Designing a nanobody against FlgN

A lone tyrosine sits among the leucines, alanines and glutamates of a helical binding site on the flagellar protein FlgN from Azospirillum. The structures and outcomes that follow all come from a computational model, so they are plausible predictions that have not been measured.

Target sequence: MADIVVLKHVRLTRALLAIETAAASLDNELAALRTVGQAGLLGDHAEEATLLRTYVRTLRVLLQAMTPDEVEEAGLGERHALAEAAVRRCAAALQVLELPGGGGSLTGIA

Starting nanobody: EVQLVESGGGLVQPGGSLRLSCAASGFSFSLYGMSWVRQAPGKGLEWVATIIGLFGDTDYVDSVKGRFTISRDNAKKSLYLQMNSLRAEDTAVYYCAKGSYDGDKLSYRGQGTLVTVSS

Computed backbone of the complex, before any changes:
């Protein structure tokens, strides 16, 4: 009989890996855009900014859908915290890129 | 500026395999969906496959499902199409395109790479 706990652990592990992988890709793109933004070109990247805000929001929603109880029961608390920190770094980098003088508007607040 | 360069086409017998590559530059590759489209001699463009940027979800036209595999390497800014069990009707110029076919405009594509499937 397949163990429901084992299936939940596999599902959560796969989701966290996907989030970590996506965050790494976003980090790379944010670093590249920061270099371009310092050269005065970020204003021409409105579509990229929209995509980045959408991806960061999506990753946050995916993490929030994992309740603290189910993460703890699966023994994935440290992994979840690492994924959350990775997404937080992406959100902070995006916010910096969208500041006035950095070529963009404030992230998602206005 | 957006640049897409396709390669890997050639002449192959029915039942054979080819792997197409596309080198991308000039845009935030990881953020965009990418597609393969093809144009058979004297025909219009036909969407073949799409891969979504961050999570890697894929979709294919029915005629290639189970035979073709789209993949990407975001670190190398590269898109791939593995074509197996090739048939004469797969003969076409294959283009790499920025964007998803599902409601997206195919505004940017490369020069294409010719695949000829013939005895």
């Amino acid at each position: 009989m397949a163990d429901i706990v084992v299936l939940k652990h596999v599902r959560l592990t796969r989701a966290l890996l996907a989030i970590e992988t996506a965050a790494a890709s976003l980090d790379n793109e944010l670093a590249a855009l920061r270099t371009v933004g310092q050269a005065g070109l970020l204003g021409d990247h409105a579509e990229e900014a929209t995509l980045l805000r959408t991806y960061v929001r999506t990753l946050r929603v995916l993490l929030q859908a994992m309740t603290p109880d189910e993460v703890e029961e699966a023994g994935l608390g440290e992994r979840h915290a690492l994924a959350e920190a990775a997404v937080r770094r992406c959100a902070a980098a995006l916010q910096v890129l969208e500041l006035p003088g950095g070529g963009g508007s404030l992230t998602g607040i206005a | 500026e957006v640049q897409l360069v396709e390669s890997g086409g050639g002449l192959v017998q029915p039942g054979g395999s080819l792997r197409l590559s596309c080198a991308a530059s000039g845009f935030s590759f990881s953020l965009y969906g990418m597609s393969w489209v093809r144009q058979a001699p004297g025909k219009g463009l036909e969407w073949v496959a799409t891969i979504i940027g961050l999570f890697g979800d894929t979709d294919y036209v029915d005629s290639v499902k189970g035979r073709f595999t789209i993949s990407r390497d975001n670190a190398k800014k590269s898109l791939y199409l593995q074509m197996n069990s090739l048939r004469a009707e797969d003969t076409a110029v294959y283009y790499c395109a920025k964007g998803s076919y599902d409601g997206d405009k195919l505004s940017y594509r490369g020069q294409g790479t010719l695949v000829t499937v013939s005895s």

Numbering is sequential along each chain and follows no antibody scheme. That tyrosine is target Tyr55, and the starting binder meets it with Leu31 from its CDR1 loop and Leu54 from CDR2. Each round mutates the template, the best binder so far, and only an improvement replaces it.

Problem 1. How does p.Ser28Gly + p.Tyr101Ala + p.Leu106Ile + p.Ser107Asp compare with the starting design in predicted affinity?

Solution. It performs better and becomes the template. In CDR1, Gly28 trades serine's hydrogen bond to target Glu29 for a backbone bond to target Glu48. In CDR3, Ala101 rests against target Glu47 and Leu51, where tyrosine made no lasting contact, while binder positions 106 and 107 remain disengaged. Smaller residues may let the loops settle closer, but no single mutation can take the credit.

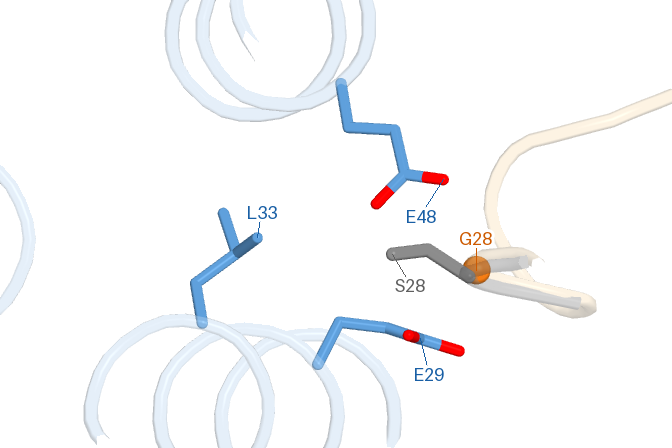
The p.Ser28Gly mutation, with the old side chain in gray, the new residue in orange, and target Glu29, Leu33 and Glu48 in blue. Only one of the repeated predictions is pictured each time, with dashes for its possible hydrogen bonds; the description keeps to bonds found in a majority of the models.

Problem 2. Does p.Phe27Asn + p.Gly28Lys + p.Ser30His + p.Tyr32Ile weaken or strengthen the modelled association?

Solution. It weakens it greatly, leaving no reliable pose. In the template's CDR1, Ser30 hydrogen-bonds to target Glu29 and Tyr32 to target Glu47. Isoleucine cannot supply tyrosine's bond, which is one possible cause among several.

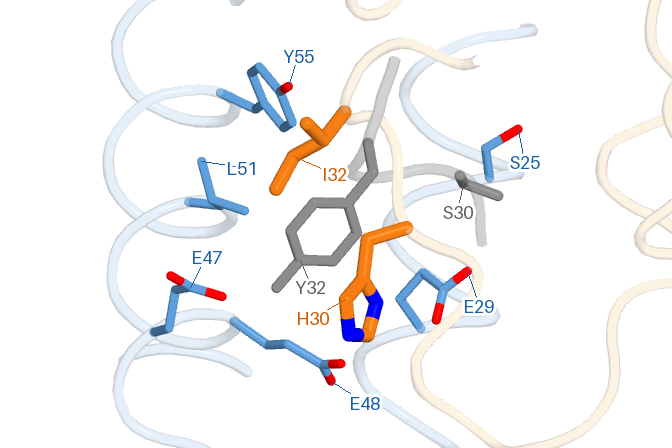
The p.Tyr32Ile + p.Ser30His mutations overlaid on the template's pose, with target Glu29, Glu47 and Leu51.

Problem 3. How does p.Tyr32Asn + p.Phe55Met affect the computed favourability of binding?

Solution. It drops sharply, and the binder's placement becomes uncertain. In the template, Tyr32 lies against target Glu47, Glu48 and Leu51, while Phe55 in CDR2 covers target Ala18, Leu59 and Leu62. Removing both rings probably sacrifices much of that packing.

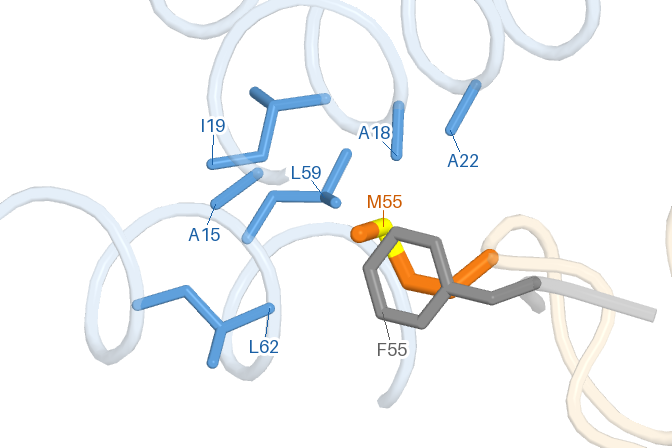
The p.Phe55Met mutation beside target Ala18, Ala22, Leu59 and Leu62.

Problem 4. How does the predicted affinity of p.Gly28Glu + p.Phe29Arg compare with the template's?

Solution. It falls far short, with no trustworthy structure to inspect. The template's Gly28 and Phe29 bond through their backbones to target Glu48 and Glu29, respectively. A new glutamate may be repelled there, and arginine may disturb the loop's shape.

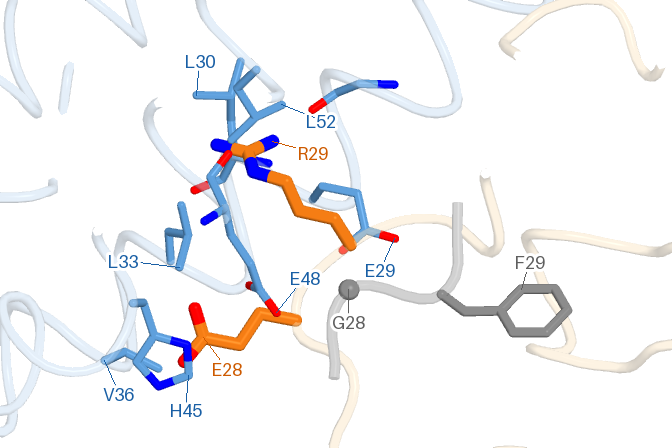
The p.Phe29Arg + p.Gly28Glu mutations overlaid on the template's pose, with target Glu29, His45 and Glu48.

Problem 5. Is p.Ser30Asp + p.Leu31Tyr expected to loosen or tighten the association?

Solution. It loosens it severely, and the pose is unresolved. Binder Leu31 normally fits among target Glu29, Glu48, Leu52 and Tyr55, where a tyrosine may be too bulky. Aspartate would also bring a negative charge up to target Glu29.

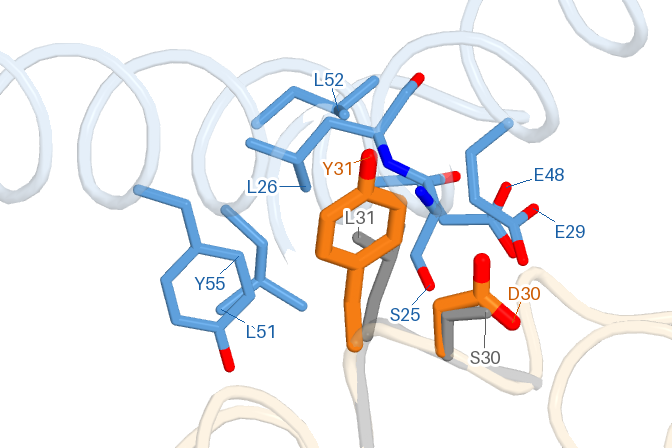
The p.Leu31Tyr + p.Ser30Asp mutations overlaid on the template's pose, with target Glu29, Leu52 and Tyr55.

Problem 6. What does p.Ile52Gln + p.Ala101Lys do to the modelled favourability of binding?

Solution. It raises it, and both mutations enter the template. Binder position 52, in CDR2, has no persistent target contact before or after. Lys101 touches target Glu47 and Leu51 as alanine did, and binder Leu54 loses contact with target Leu59. The contacts do not explain this gain.

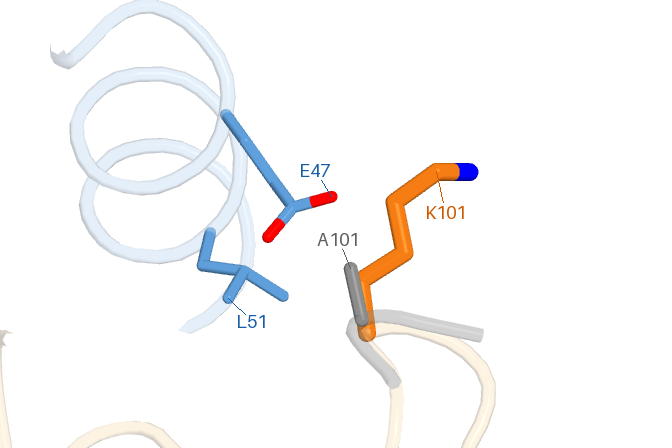
The p.Ala101Lys mutation beside target Glu47 and Leu51.

Problem 7. How does p.Gly53Ala measure up to the template in predicted affinity?

Solution. It outperforms the template and replaces it. Where glycine made no steady contact, Ala53 presses against target Tyr55, and neighbouring binder Leu54 now reaches target Thr58 and Leu59. The added methyl group probably fills a small gap and may also steady CDR2.

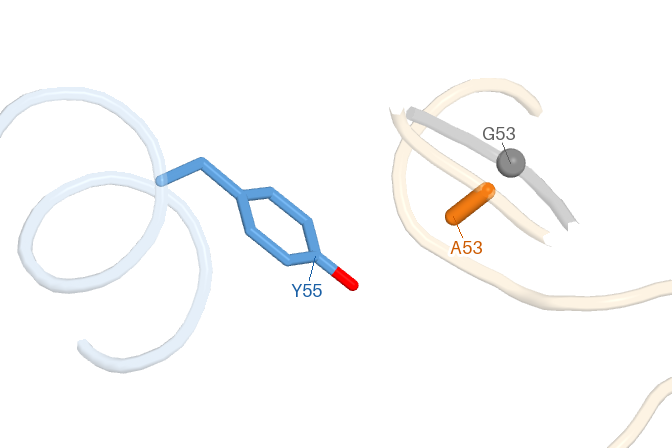
The p.Gly53Ala mutation beside target Tyr55.

Problem 8. Does p.Ser30Ile + p.Phe55Tyr weaken or strengthen the computed association?

Solution. It weakens it greatly, and no dependable pose emerges. Isoleucine lacks the hydroxyl that binder Ser30 offers target Glu29. Tyrosine, conversely, adds a hydroxyl where binder Phe55 meets nonpolar target Ala18, Ala22, Leu59 and Leu62. Either mismatch could contribute.

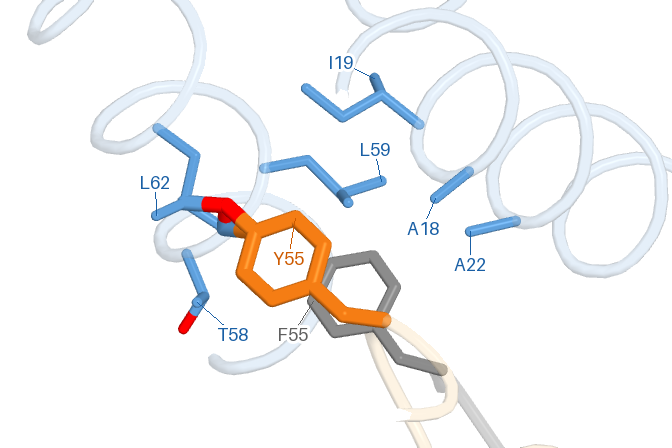
The p.Phe55Tyr mutation beside target Ala18, Ala22, Leu59 and Leu62.

Problem 9. How is the predicted favourability of binding affected by p.Gly28Ala + p.Ser30Thr?

Solution. It goes down. Ala28 and Thr30 still touch target Glu48 and Glu29, respectively, but their hydrogen bonds are gone. So are those from binder Phe29 to target Glu29 and from binder framework Asn74 to target Ser25. Even a little extra bulk seems to unseat this stretch of CDR1.

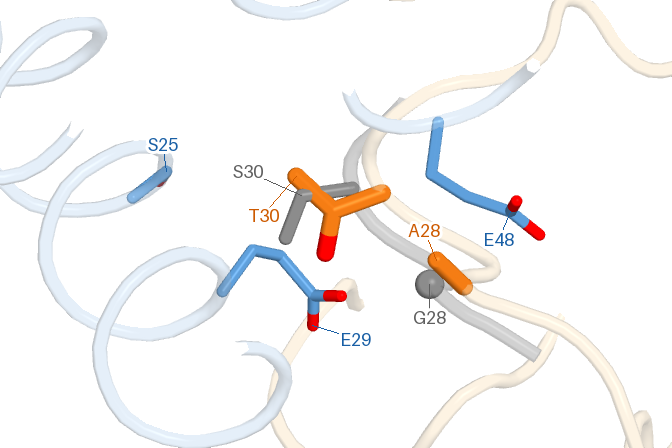
The p.Ser30Thr + p.Gly28Ala mutations beside target Ser25, Glu29 and Glu48.

Problem 10. Where does p.Gly28Arg + p.Phe29Tyr + p.Leu31Phe + p.Tyr32His stand against the template in modelled affinity?

Solution. It stands far below and cannot be placed with confidence. Arginine might seem suited to target Glu48, but it replaces a flexible glycine, while phenylalanine may crowd the space binder Leu31 occupies beside target Leu51 and Leu52. These effects cannot be separated.

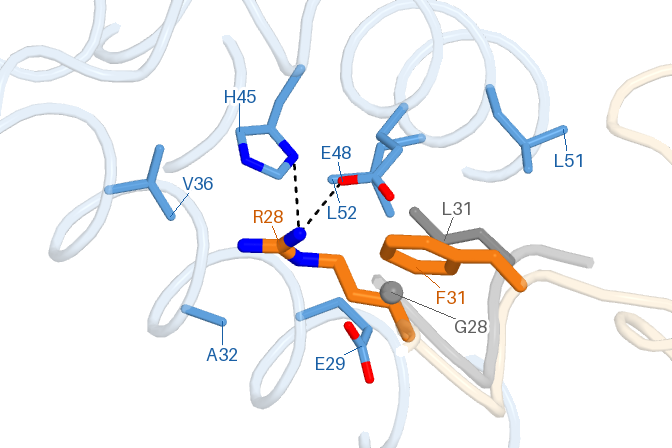
The p.Leu31Phe + p.Gly28Arg mutations beside target Glu29, Glu48, Leu51 and Leu52.

Problem 11. Is p.Tyr32Arg + p.Ala53Trp predicted to weaken or strengthen the association?

Solution. It weakens it severely, leaving the geometry in doubt. Tryptophan probably overfills the space that alanine occupies against target Tyr55, and arginine removes the binder's ring from target Glu47, Glu48 and Leu51.

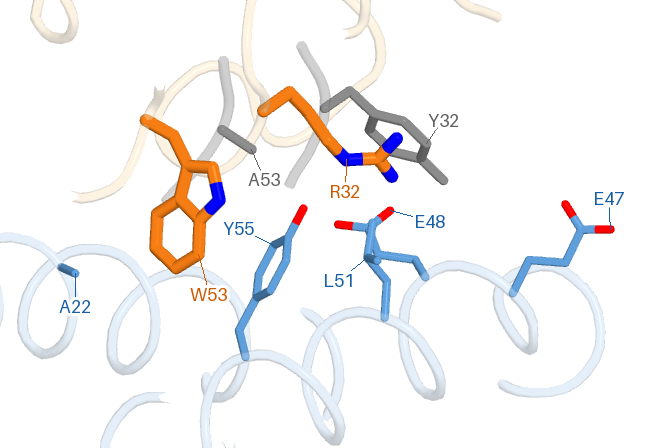
The p.Tyr32Arg + p.Ala53Trp mutations beside target Glu47, Leu51 and Tyr55.

Problem 12. What happens to the computed favourability of binding with p.Phe27Tyr + p.Tyr32Phe + p.Phe55Met + p.Lys101Glu?

Solution. It falls steeply, without a credible pose. Phe32 cannot keep tyrosine's hydrogen bond to target Glu47, Glu101 may repel that same residue, and Met55 gives up aromatic packing. Any of these could matter.

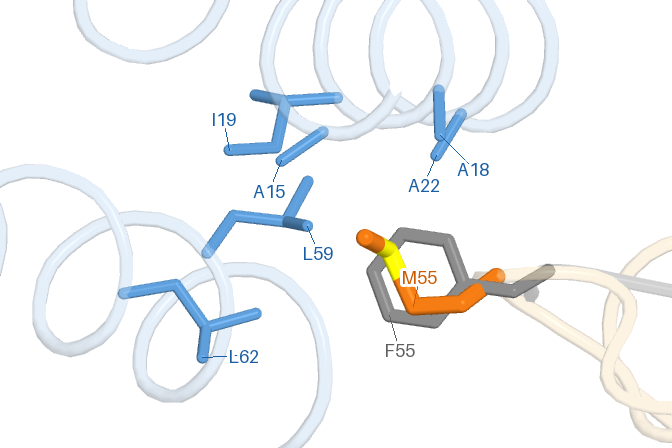
The p.Phe55Met mutation with target Ala18, Ile19, Leu59 and Leu62.

Problem 13. How does p.Tyr32Arg + p.Phe55Tyr compare with the template in expected affinity?

Solution. It falls far short, even though Arg32 forms a salt bridge with target Glu47. Packing is lost between binder position 32 and target Glu48, binder position 55 and target Ala22, and binder Lys101 and target Leu51. The new charge pair apparently cannot offset the other changes.

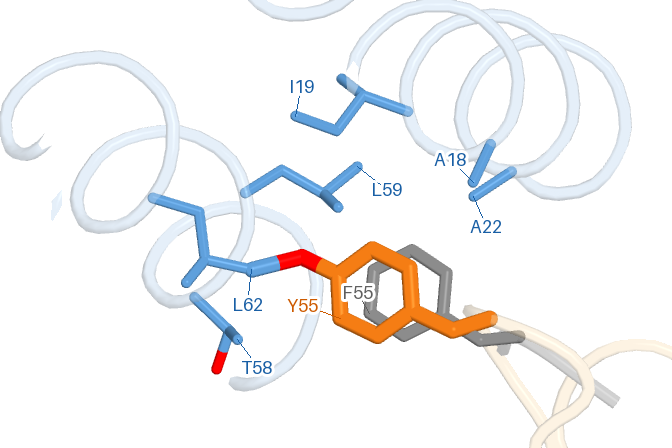
The p.Phe55Tyr mutation with target Ala18, Ala22, Thr58 and Leu62.

Problem 14. Does p.Ser30Ala weaken or strengthen the modelled association?

Solution. It does neither appreciably, so the template keeps serine. Alanine loses the side-chain hydrogen bond to target Glu29 but preserves the backbone bond and the packing. Small size therefore seems more important here than the hydroxyl.

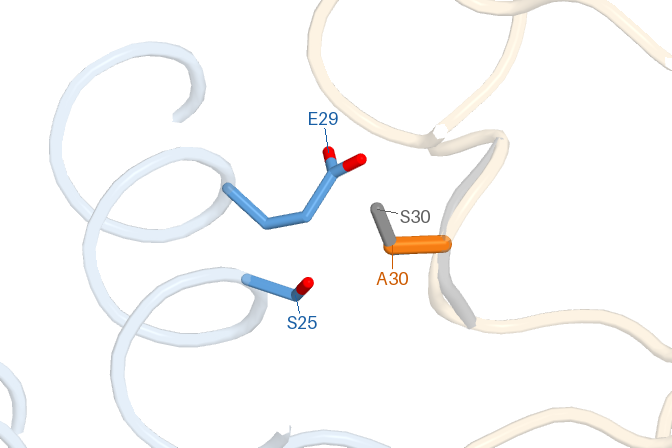
The p.Ser30Ala mutation beside target Ser25 and Glu29.

Problem 15. How does the predicted favourability of binding respond to p.Phe27Tyr + p.Gly28Glu + p.Ser30Arg + p.Leu31Pro?

Solution. It plunges, and the model settles on no clear pose. Proline restricts the backbone and lacks an amide hydrogen, so it may disrupt the bond from binder Leu31 to target Tyr55. Long side chains at binder positions 28 and 30 may add crowding.

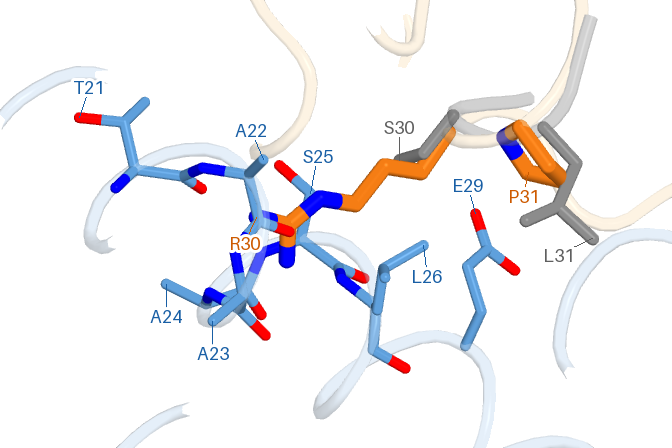
The p.Leu31Pro + p.Ser30Arg mutations overlaid on the template's pose, with target Ser25, Leu26 and Glu29.

Problem 16. How does the computed affinity of p.Leu31Val + p.Tyr32Gln + p.Leu54Val + p.Lys101Met compare with the template's?

Solution. It is far lower, and the arrangement is uncertain. The template's Leu31 and Leu54 both meet target Tyr55 and nearby leucines. Valine is also nonpolar but may be too short to reach, and the ring of binder Tyr32 disappears at the same time.

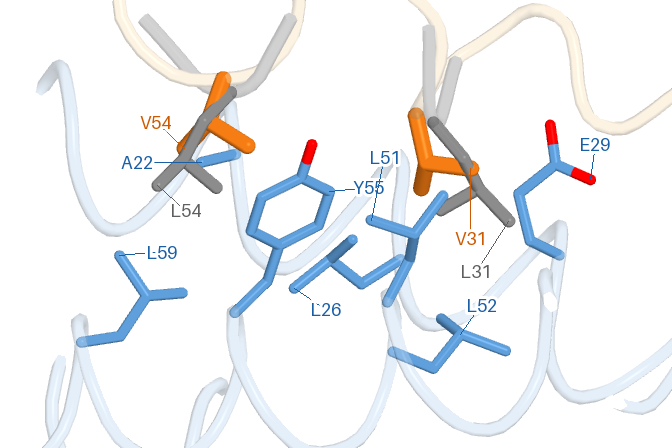
The p.Leu31Val + p.Leu54Val mutations overlaid on the template's pose, with target Leu52, Tyr55 and Leu59.

Problem 17. Is p.Lys101Ala expected to loosen or tighten the association?

Solution. It leaves it about the same, and lysine stays. Both residues lie against target Glu47 and Leu51, so the positive charge appears dispensable. This hints that binder Gln52 contributed to the gain in round 6, although the template has since changed.

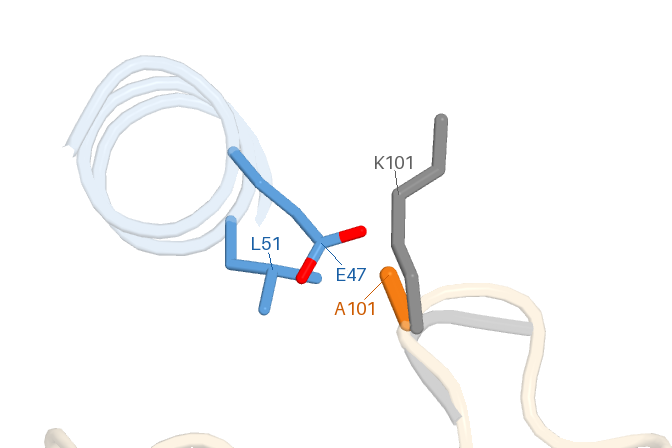
The p.Lys101Ala mutation beside target Glu47 and Leu51.

Problem 18. How does p.Gly28Ser + p.Gln52Thr affect the modelled favourability of binding?

Solution. It lowers it greatly. Ser28 bonds to target Glu29 in place of glycine's backbone bond to target Glu48. Binder Phe29 loses its bond to target Glu29, and binder Tyr32 its packing against target Glu48. This suggests that glycine helps seat CDR1, but Thr52 may share the blame despite making no steady target contact.

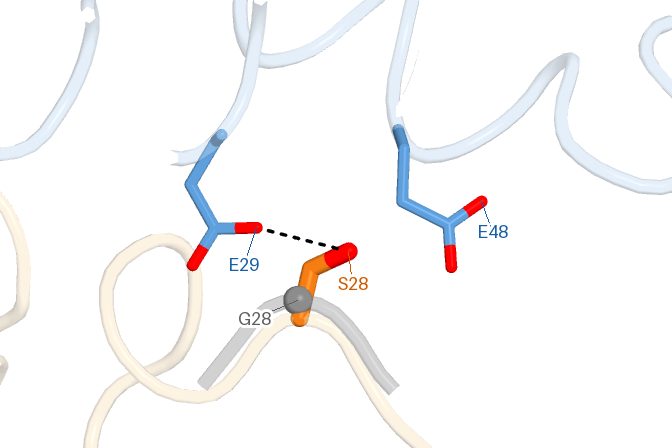
The p.Gly28Ser mutation beside target Glu29 and Glu48.

The best design overall is the template from round 7, which has a confidently modelled interface and is predicted to bind far better than the start. It carries p.Ser28Gly + p.Ile52Gln + p.Gly53Ala + p.Tyr101Lys + p.Leu106Ile + p.Ser107Asp.

Final nanobody: EVQLVESGGGLVQPGGSLRLSCAASGFGFSLYGMSWVRQAPGKGLEWVATIQALFGDTDYVDSVKGRFTISRDNAKKSLYLQMNSLRAEDTAVYYCAKGSKDGDKIDYRGQGTLVTVSS

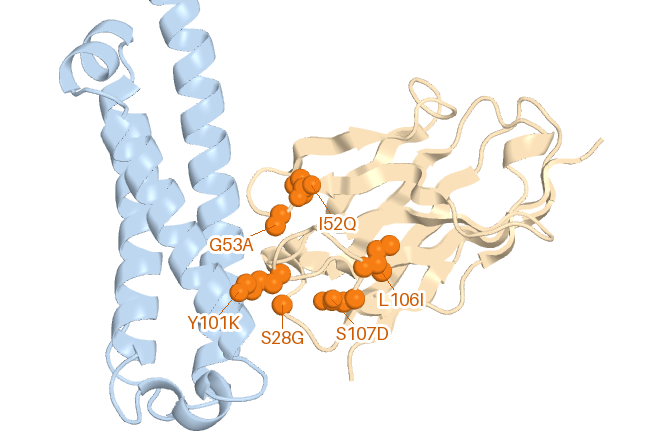
The whole final complex, with the target in pale blue, the binder in pale orange and the side chains that differ from the start as orange spheres.

The predictions favour a CDR1 whose backbone can hydrogen-bond to target Glu29 and Glu48, with glycine at binder position 28, phenylalanine retained at 29, and serine or alanine at 30. Binder Leu31, Ala53 and Leu54 supply nonpolar packing around target Tyr55. Binder Tyr32 offers a ring and a hydrogen bond to target Glu47, while binder Phe55 covers the hydrophobic patch around target Leu59 and Leu62. Binder position 101 accepts alanine or lysine, and Gln52 is worth keeping although its role is unexplained.

The predictions argue against bulky or acidic residues at binder positions 28 and 30, and against replacing the interface leucines and aromatic rings, even to gain a salt bridge. Because those mutations came in groups, the warnings are firmer for the combinations than for any one residue.